The starting design was a 125-residue nanobody (VHH) modelled against a bacterial DUF4177 domain-containing protein. Its CDR3 lay along a target helix and reached the neighbouring strand and loop, CDR2 met that same strand, and CDR1 rested against the end of the strand and two loops. All structures and effects on binding described here were inferred by computation, and none was observed in an experiment.

Target sequence: MSTITGEWKYKVVGTSPIATRKDMLILQRALGLEGKNGWELVSFIPNPDSDAPCFYVLKKSKDSPIANLP

Starting nanobody: QVQLVESGGGSVQAGGSLRLSCAASGQISRIFTMGWFRQAPGKEREGVAALRREDGTTYYADSVKGRFTVSLDNAKNTVYLQMNSLKPEDTALYYCAAFRFSILDPTRPEDYDYWGQGTQVTVSA

In silico complex, binder last:
């Protein structure tokens, strides 16, 4: 029997700025695939430098039945 | 803006090994996925292997699992494809590709932004 920890796993994913309809659909699909592994979007971190990448933060409960998925 | 140059292709007998290299140059700070595709005559281009640069997560097509290994040398901005136990069915033009997004399912060629010229791999029976 697993003990409820109340703890979270986090990961940070890099991305190019979202500029086109194609980019928007790619991000939607990427987040959908992450969701299949239990990851929930927390925040999107834009970069004011247009040549630099953006990042988003995902979280997953360590108590999730799929916590061990990547 | 990003150039990809493949090398390492050639002819080998079945059971042999080859190592492909793909050197990336240019605006590589926005490249989050690098991968290998292949296209045999009369067939559609298919994803072979890919690597997410941030965490080293890899993907392999079922037909190459256990035989092929993708890896990255960050210092040289070079991705490799080690191909072992080659079969005639692996004969194809192999392309390096790079993608501005980090994604778990890197099998769709239409998503990739940058492509190399291709390097031929021929495996004889």

Residues were numbered sequentially along each chain, without an antibody numbering scheme. The target's helix presented nonpolar Ile26, Ala30 and Leu33 among charged Lys22, Asp23, Arg29 and Glu34, while its strand contributed Lys11 to Thr15. Each variant was compared with its parent, the best design up to that point.

The first mutation, F32Q, replaced a CDR1 phenylalanine that lay against the target's Gly14, Thr15 and Pro53. The variant ranked worse and could not be placed reliably on the target. A flexible, polar amide was probably a poor substitute for a flat ring resting on glycine and proline.

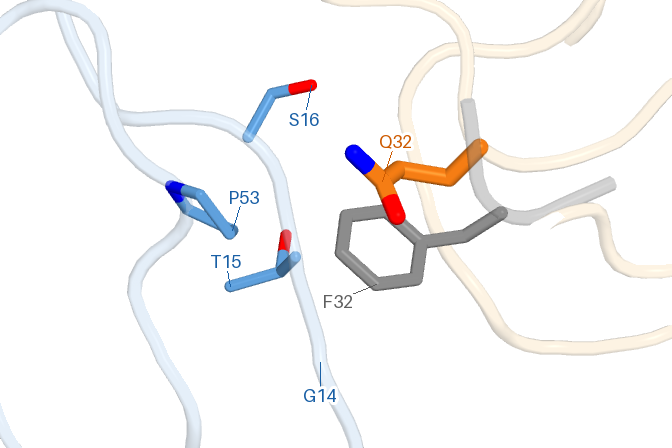
F32Q, with the old side chain in gray, the new one in orange, and target residues Gly14, Thr15, Ser16 and Pro53 in blue. In every panel, a dashed line is a polar contact in that particular model; the text counts only contacts that most of the models share.

In CDR3, F101E changed a ring that touched the target's Thr15, Ile18, Asp23 and Ile26. This was predicted to be damaging. No dependable binding arrangement emerged, plausibly because a carboxylate would have to shed water between the isoleucines while facing the negative charge of Asp23.

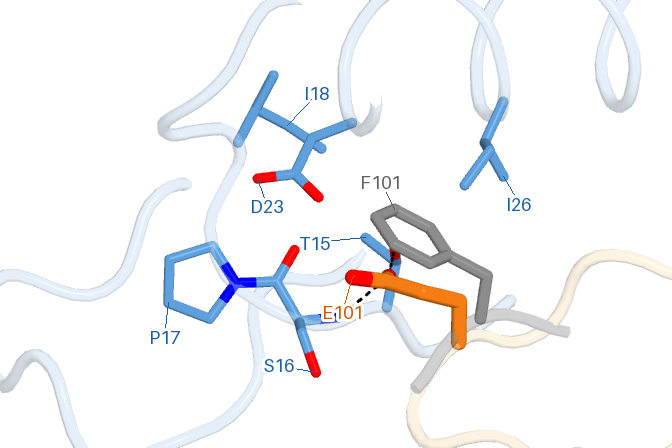
F101E among target residues Thr15, Ile18, Asp23 and Ile26.

D105E lengthened a CDR3 aspartate that only grazed Arg29 and Leu33 on the target helix. The modelled interaction became stronger, and this variant became the parent. Glu105 now lay against Leu33, the binder's Ile103 gained contact with Arg29, and its Phe101 shifted from the target's Thr15 to Ser16. The extra methylene seemed to provide reach without altering the charge.

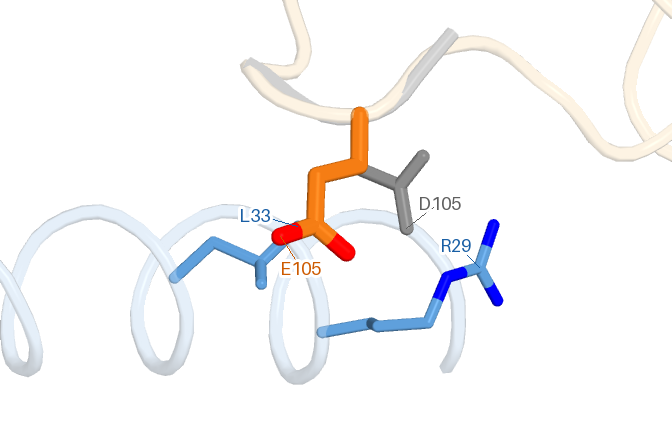
D105E beside target residues Arg29 and Leu33.

The adjacent Leu104, which touched the target's Leu33 and Glu34, was enlarged by L104Y. The mutation was predicted to be tolerated without benefit, so the parent was kept. Tyrosine retained both contacts, reached the target's Asn37, and hydrogen-bonded to its Lys11, Glu34 and Pro70 backbone, although the binder's Glu105 left Leu33. The new bonds may have done little more than replace bonds to water.

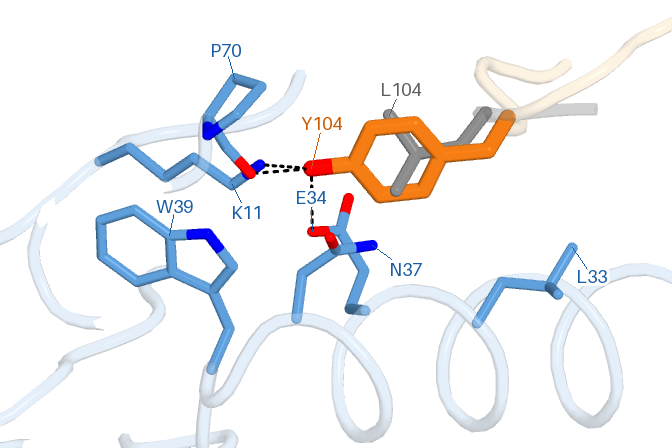
L104Y with target residues Lys11, Leu33, Glu34, Asn37 and Pro70.

D111I put a branched hydrocarbon in place of the CDR3 aspartate that formed a salt bridge with the target's Arg29. The variant ranked far worse, and its position on the target was uncertain. Losing the charge pair was a likely cause, particularly as the binder's own positive Arg108 lay close to Arg29.

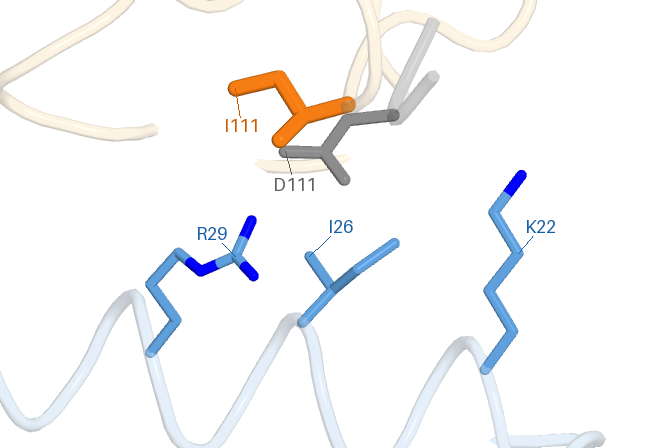
D111I near target residues Lys22, Ile26 and Arg29.

In CDR2, E54V removed a glutamate that leaned on the target's Val13 and hydrogen-bonded to its Gly14 backbone. The modelled interaction weakened. Valine made no lasting contact, presumably because it was short and lacked a polar tip. New hydrogen bonds from the binder's Ser29 and Ser102 to the target backbone did not make up the difference.

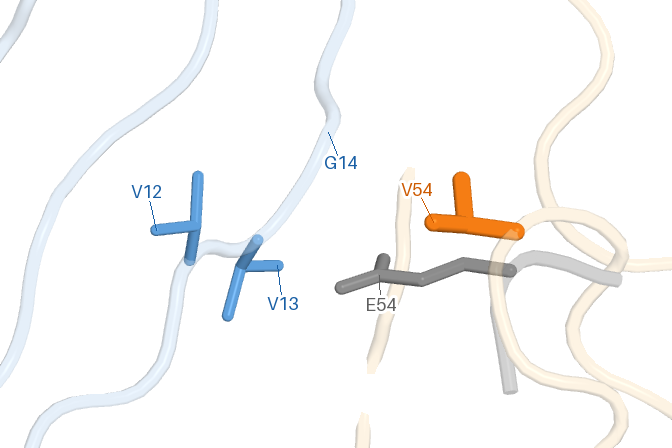
E54V beside target residues Val12, Val13 and Gly14.

S102M enlarged a CDR3 serine that lightly brushed the target's Val13, Gly14, Ala30 and Tyr56. It was predicted to be severely damaging, and no convincing complex was obtained. With both the strand and the helix already within reach of serine, there was probably too little room for methionine.

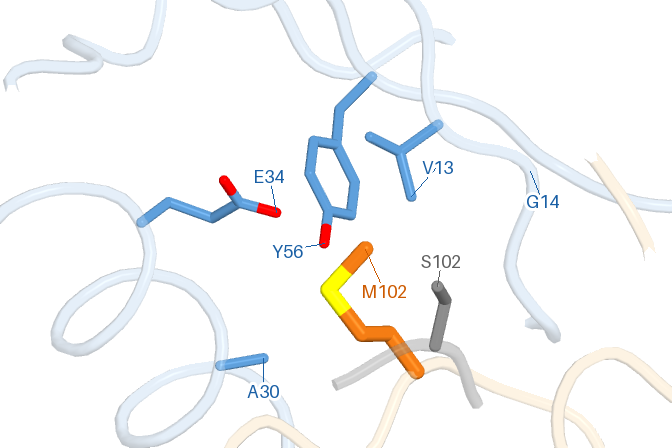
S102M laid onto the parent's pose, with target residues Val13, Gly14, Ala30, Glu34 and Tyr56.

F101V shrank the CDR3 phenylalanine, which in this parent touched the target's Ser16, Ile18, Asp23 and Ile26. The variant ranked about level with the parent and was not adopted. Valine met the target's Thr15 and Ile26, and the binder's Ser102 gained a main-chain hydrogen bond to Gly14, while some CDR1 contacts were lost. Taken with F101E, this suggested that nonpolar character mattered more here than the ring itself.

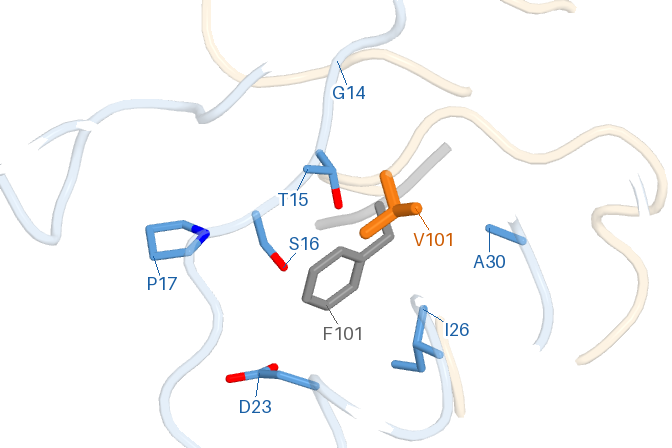
F101V among target residues Thr15, Ser16, Asp23 and Ile26.

L104E introduced a charge where leucine had rested against the target's Leu33 and Glu34. The prediction was that it would be harmful. The glutamate kept the Leu33 contact and formed a salt bridge with the target's Lys11, but it also sat near Glu34. Repulsion between the two acids may have outweighed the new pairing.

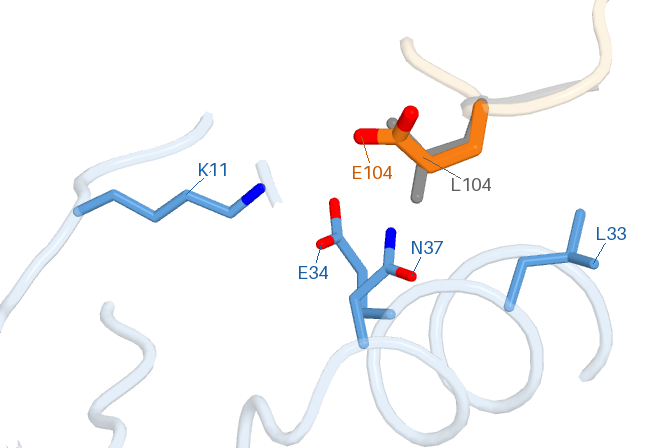
L104E with target residues Lys11, Leu33, Glu34 and Asn37.

E110Q neutralised a CDR3 glutamate whose backbone hydrogen-bonded to the target's Lys22. The variant ranked worse. That bond survived, and the binder's Ser29 gained one to the target's Asp51 backbone, so the contacts did not explain the result. A loss of longer-range attraction to the basic residues of the helix was one possibility.

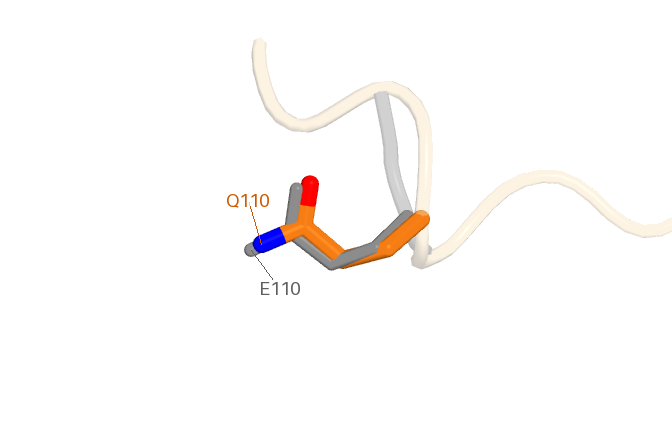
E110Q, with no target residue close enough to be drawn.

L104M exchanged the leucine beside the target's Leu33 and Glu34 for an unbranched nonpolar residue. This was predicted to be harmless but no better, and the parent stayed. Methionine touched the same two residues, consistent with a position that accepted uncharged side chains of several shapes.

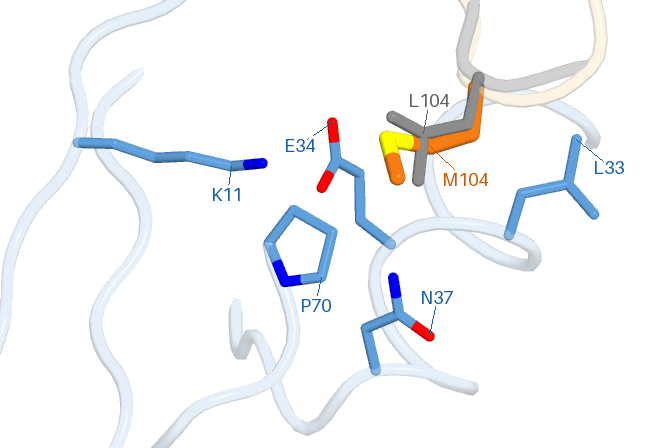
L104M with target residues Lys11, Leu33, Glu34 and Asn37.

I103S cut back a CDR3 isoleucine that covered Arg29, Ala30 and Leu33 on the target helix. The modelled interaction became weaker. Serine held no persistent contact, although the binder's Glu105 gained a salt bridge with Arg29. The small polar residue probably left bare a nonpolar patch that isoleucine had shielded from water.

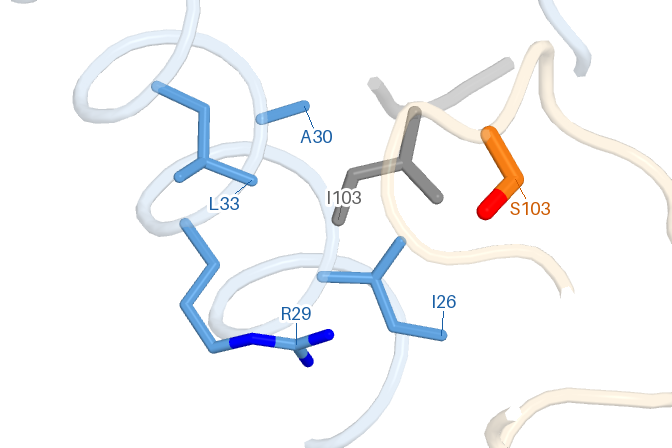
I103S facing target residues Ile26, Arg29, Ala30 and Leu33.

F99L replaced a CDR3 ring that touched the target's Ile26. It was predicted to be advantageous and was carried forward with D105E. Leucine had no consistent contact with the target, and the only new proximity was between two acids, the binder's Asp113 and the target's Asp23. The contacts therefore offered no explanation, though a smaller residue might have let CDR3 settle more easily.

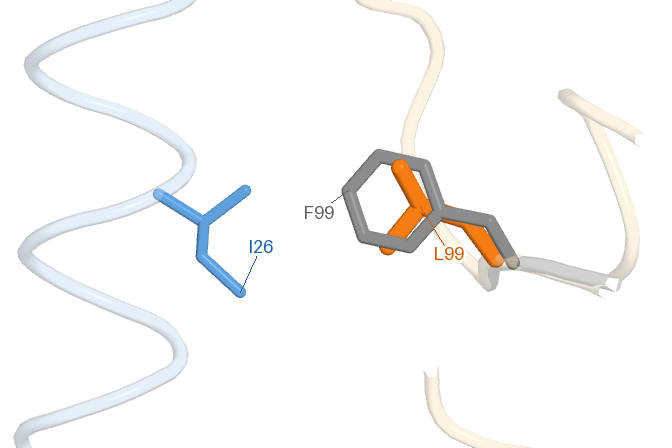
F99L near the target's Ile26.

T107P altered a CDR3 threonine that made no regular contact with the target. The variant ranked better and became the new parent. Proline also stayed out of contact, but the binder's Glu105 gained a salt bridge with the target's Arg29. Elsewhere in the binder, Leu104 left the helix and Glu54 lost its hydrogen bond to the strand. Because proline restricts the backbone, it may have favoured a loop shape that directed Glu105 towards Arg29.

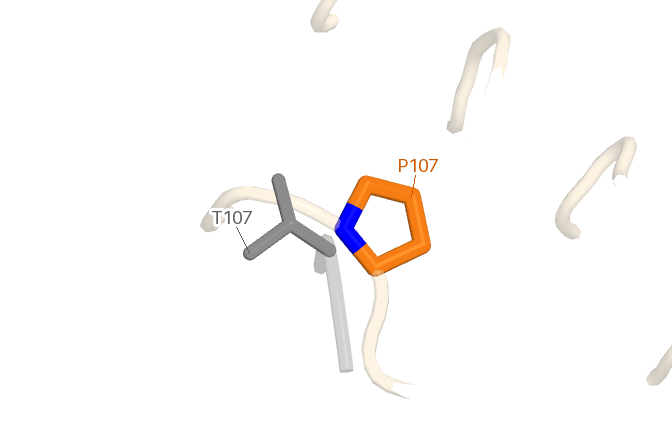
T107P, with no target residue near enough to be shown.

D111Q substituted a neutral amide for the aspartate, which now touched the target's Ile26 as well as pairing with its Arg29. The modelled interaction weakened. Glutamine kept the Ile26 contact but lost the salt bridge, and the binder's Arg108 no longer rested on Arg29. Together with D111I, this pointed to a need for negative charge that polarity alone could not meet.

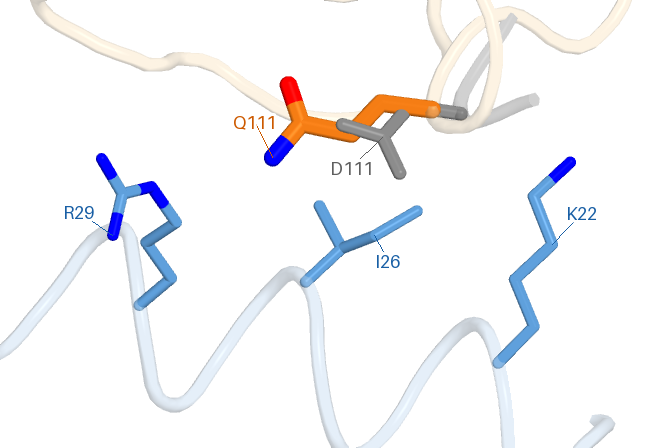
D111Q near target residues Lys22, Ile26 and Arg29.

F32Y added a hydroxyl to the CDR1 ring lying over the target's Gly14, Thr15 and Pro53. The mutation was predicted to be harmful. Tyrosine kept the Gly14 and Thr15 contacts but lost Pro53, and the binder's Ser29 lost its bond to the target's Asp51 backbone. As glutamine had also ranked worse, the site appeared to prefer a wholly nonpolar side chain.

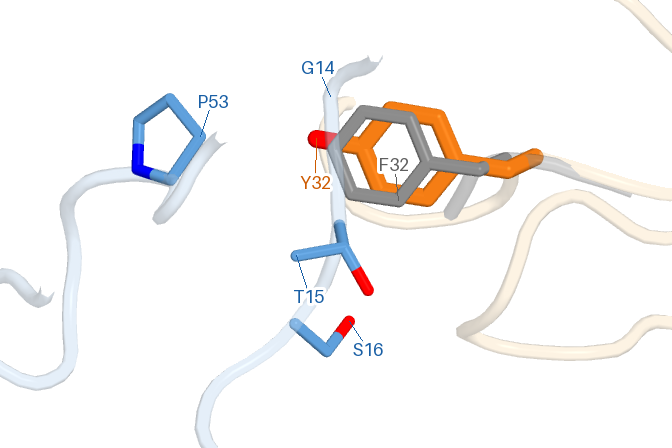
F32Y against target residues Gly14, Thr15, Ser16 and Pro53.

R30M changed a CDR1 arginine that lay across the target's Pro17, Ser50 and Ala52, hydrogen-bonded to the backbone of Asp49, Ser50 and Ala52, and held Ser16 through its own main chain. The ranking was essentially unchanged, and arginine was retained. Methionine preserved the main-chain bond and touched the target's Ser16, Pro17, Asp51, Ala52 and Pro53, while the binder's Arg100 engaged Ser16 more closely. This packing may have offset the lost hydrogen bonds.

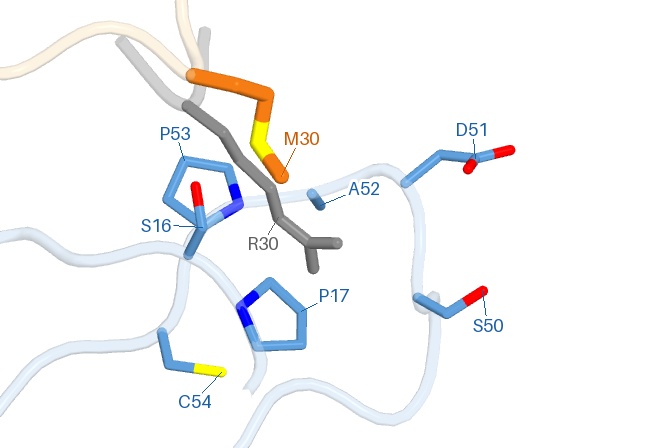
R30M among target residues Ser16, Pro17, Ser50, Asp51, Ala52 and Pro53.

D113W placed an indole where a CDR3 aspartate had formed a salt bridge with the target's Lys22 while sitting near its Asp23. The modelled interaction became much weaker. Tryptophan only skimmed Asp23, and added contacts between the binder's Arg100 and the target's Ser16 did not compensate. The Lys22 pairing was probably worth more than relief from the nearby acid, although the bulk of tryptophan could also have contributed.

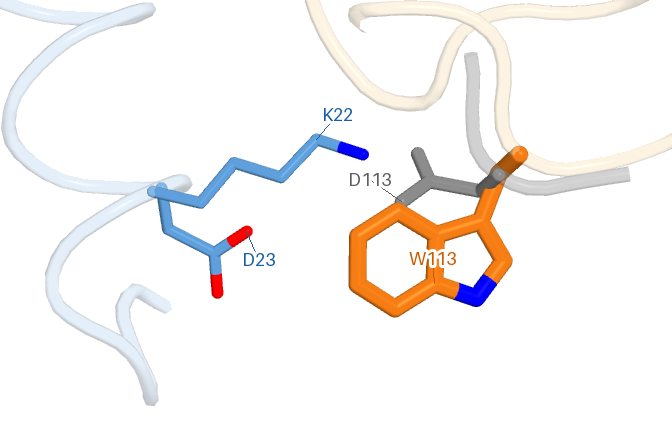
D113W beside target residues Lys22 and Asp23.

The best design overall combined D105E, F99L and T107P, all in CDR3. It ranked far better than the starting nanobody, and its interface was predicted with moderate confidence.

Final nanobody: QVQLVESGGGSVQAGGSLRLSCAASGQISRIFTMGWFRQAPGKEREGVAALRREDGTTYYADSVKGRFTVSLDNAKNTVYLQMNSLKPEDTALYYCAALRFSILEPPRPEDYDYWGQGTQVTVSA

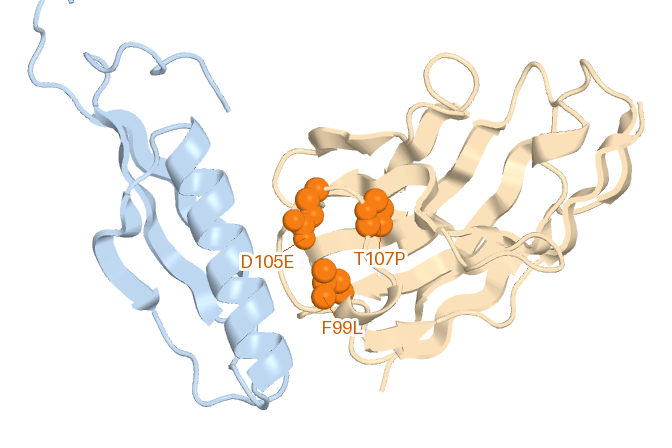
The whole final complex, with the target in pale blue, the binder in pale orange and the side chains that differ from the start as orange spheres.

For this target, the predictions favoured a binder that covered the nonpolar face of the helix and met its basic residues with acids. In the binder, this meant a nonpolar residue at 101 (phenylalanine or valine) over the target's Ile26, and isoleucine at 103 over its Ala30 and Leu33. Around them, the binder's Glu105 and Asp111 paired with the target's Arg29, Asp113 paired with its Lys22, and glutamate was preferred to glutamine at 110. Along the target strand, the favoured binder residues were phenylalanine at 32, glutamate at 54 and a small serine at 102. Leu99 and Pro107 were predicted to help without lasting contacts of their own, perhaps by shaping CDR3.

The predictions argued against removing those acids, adding bulk at 102, making 32, 101 or 103 more polar, or placing a negative charge at 104 beside the target's Glu34. There was more freedom at binder position 30, which accepted methionine, and at 104, which accepted methionine or tyrosine, but new contacts at these sites brought no predicted gain in binding.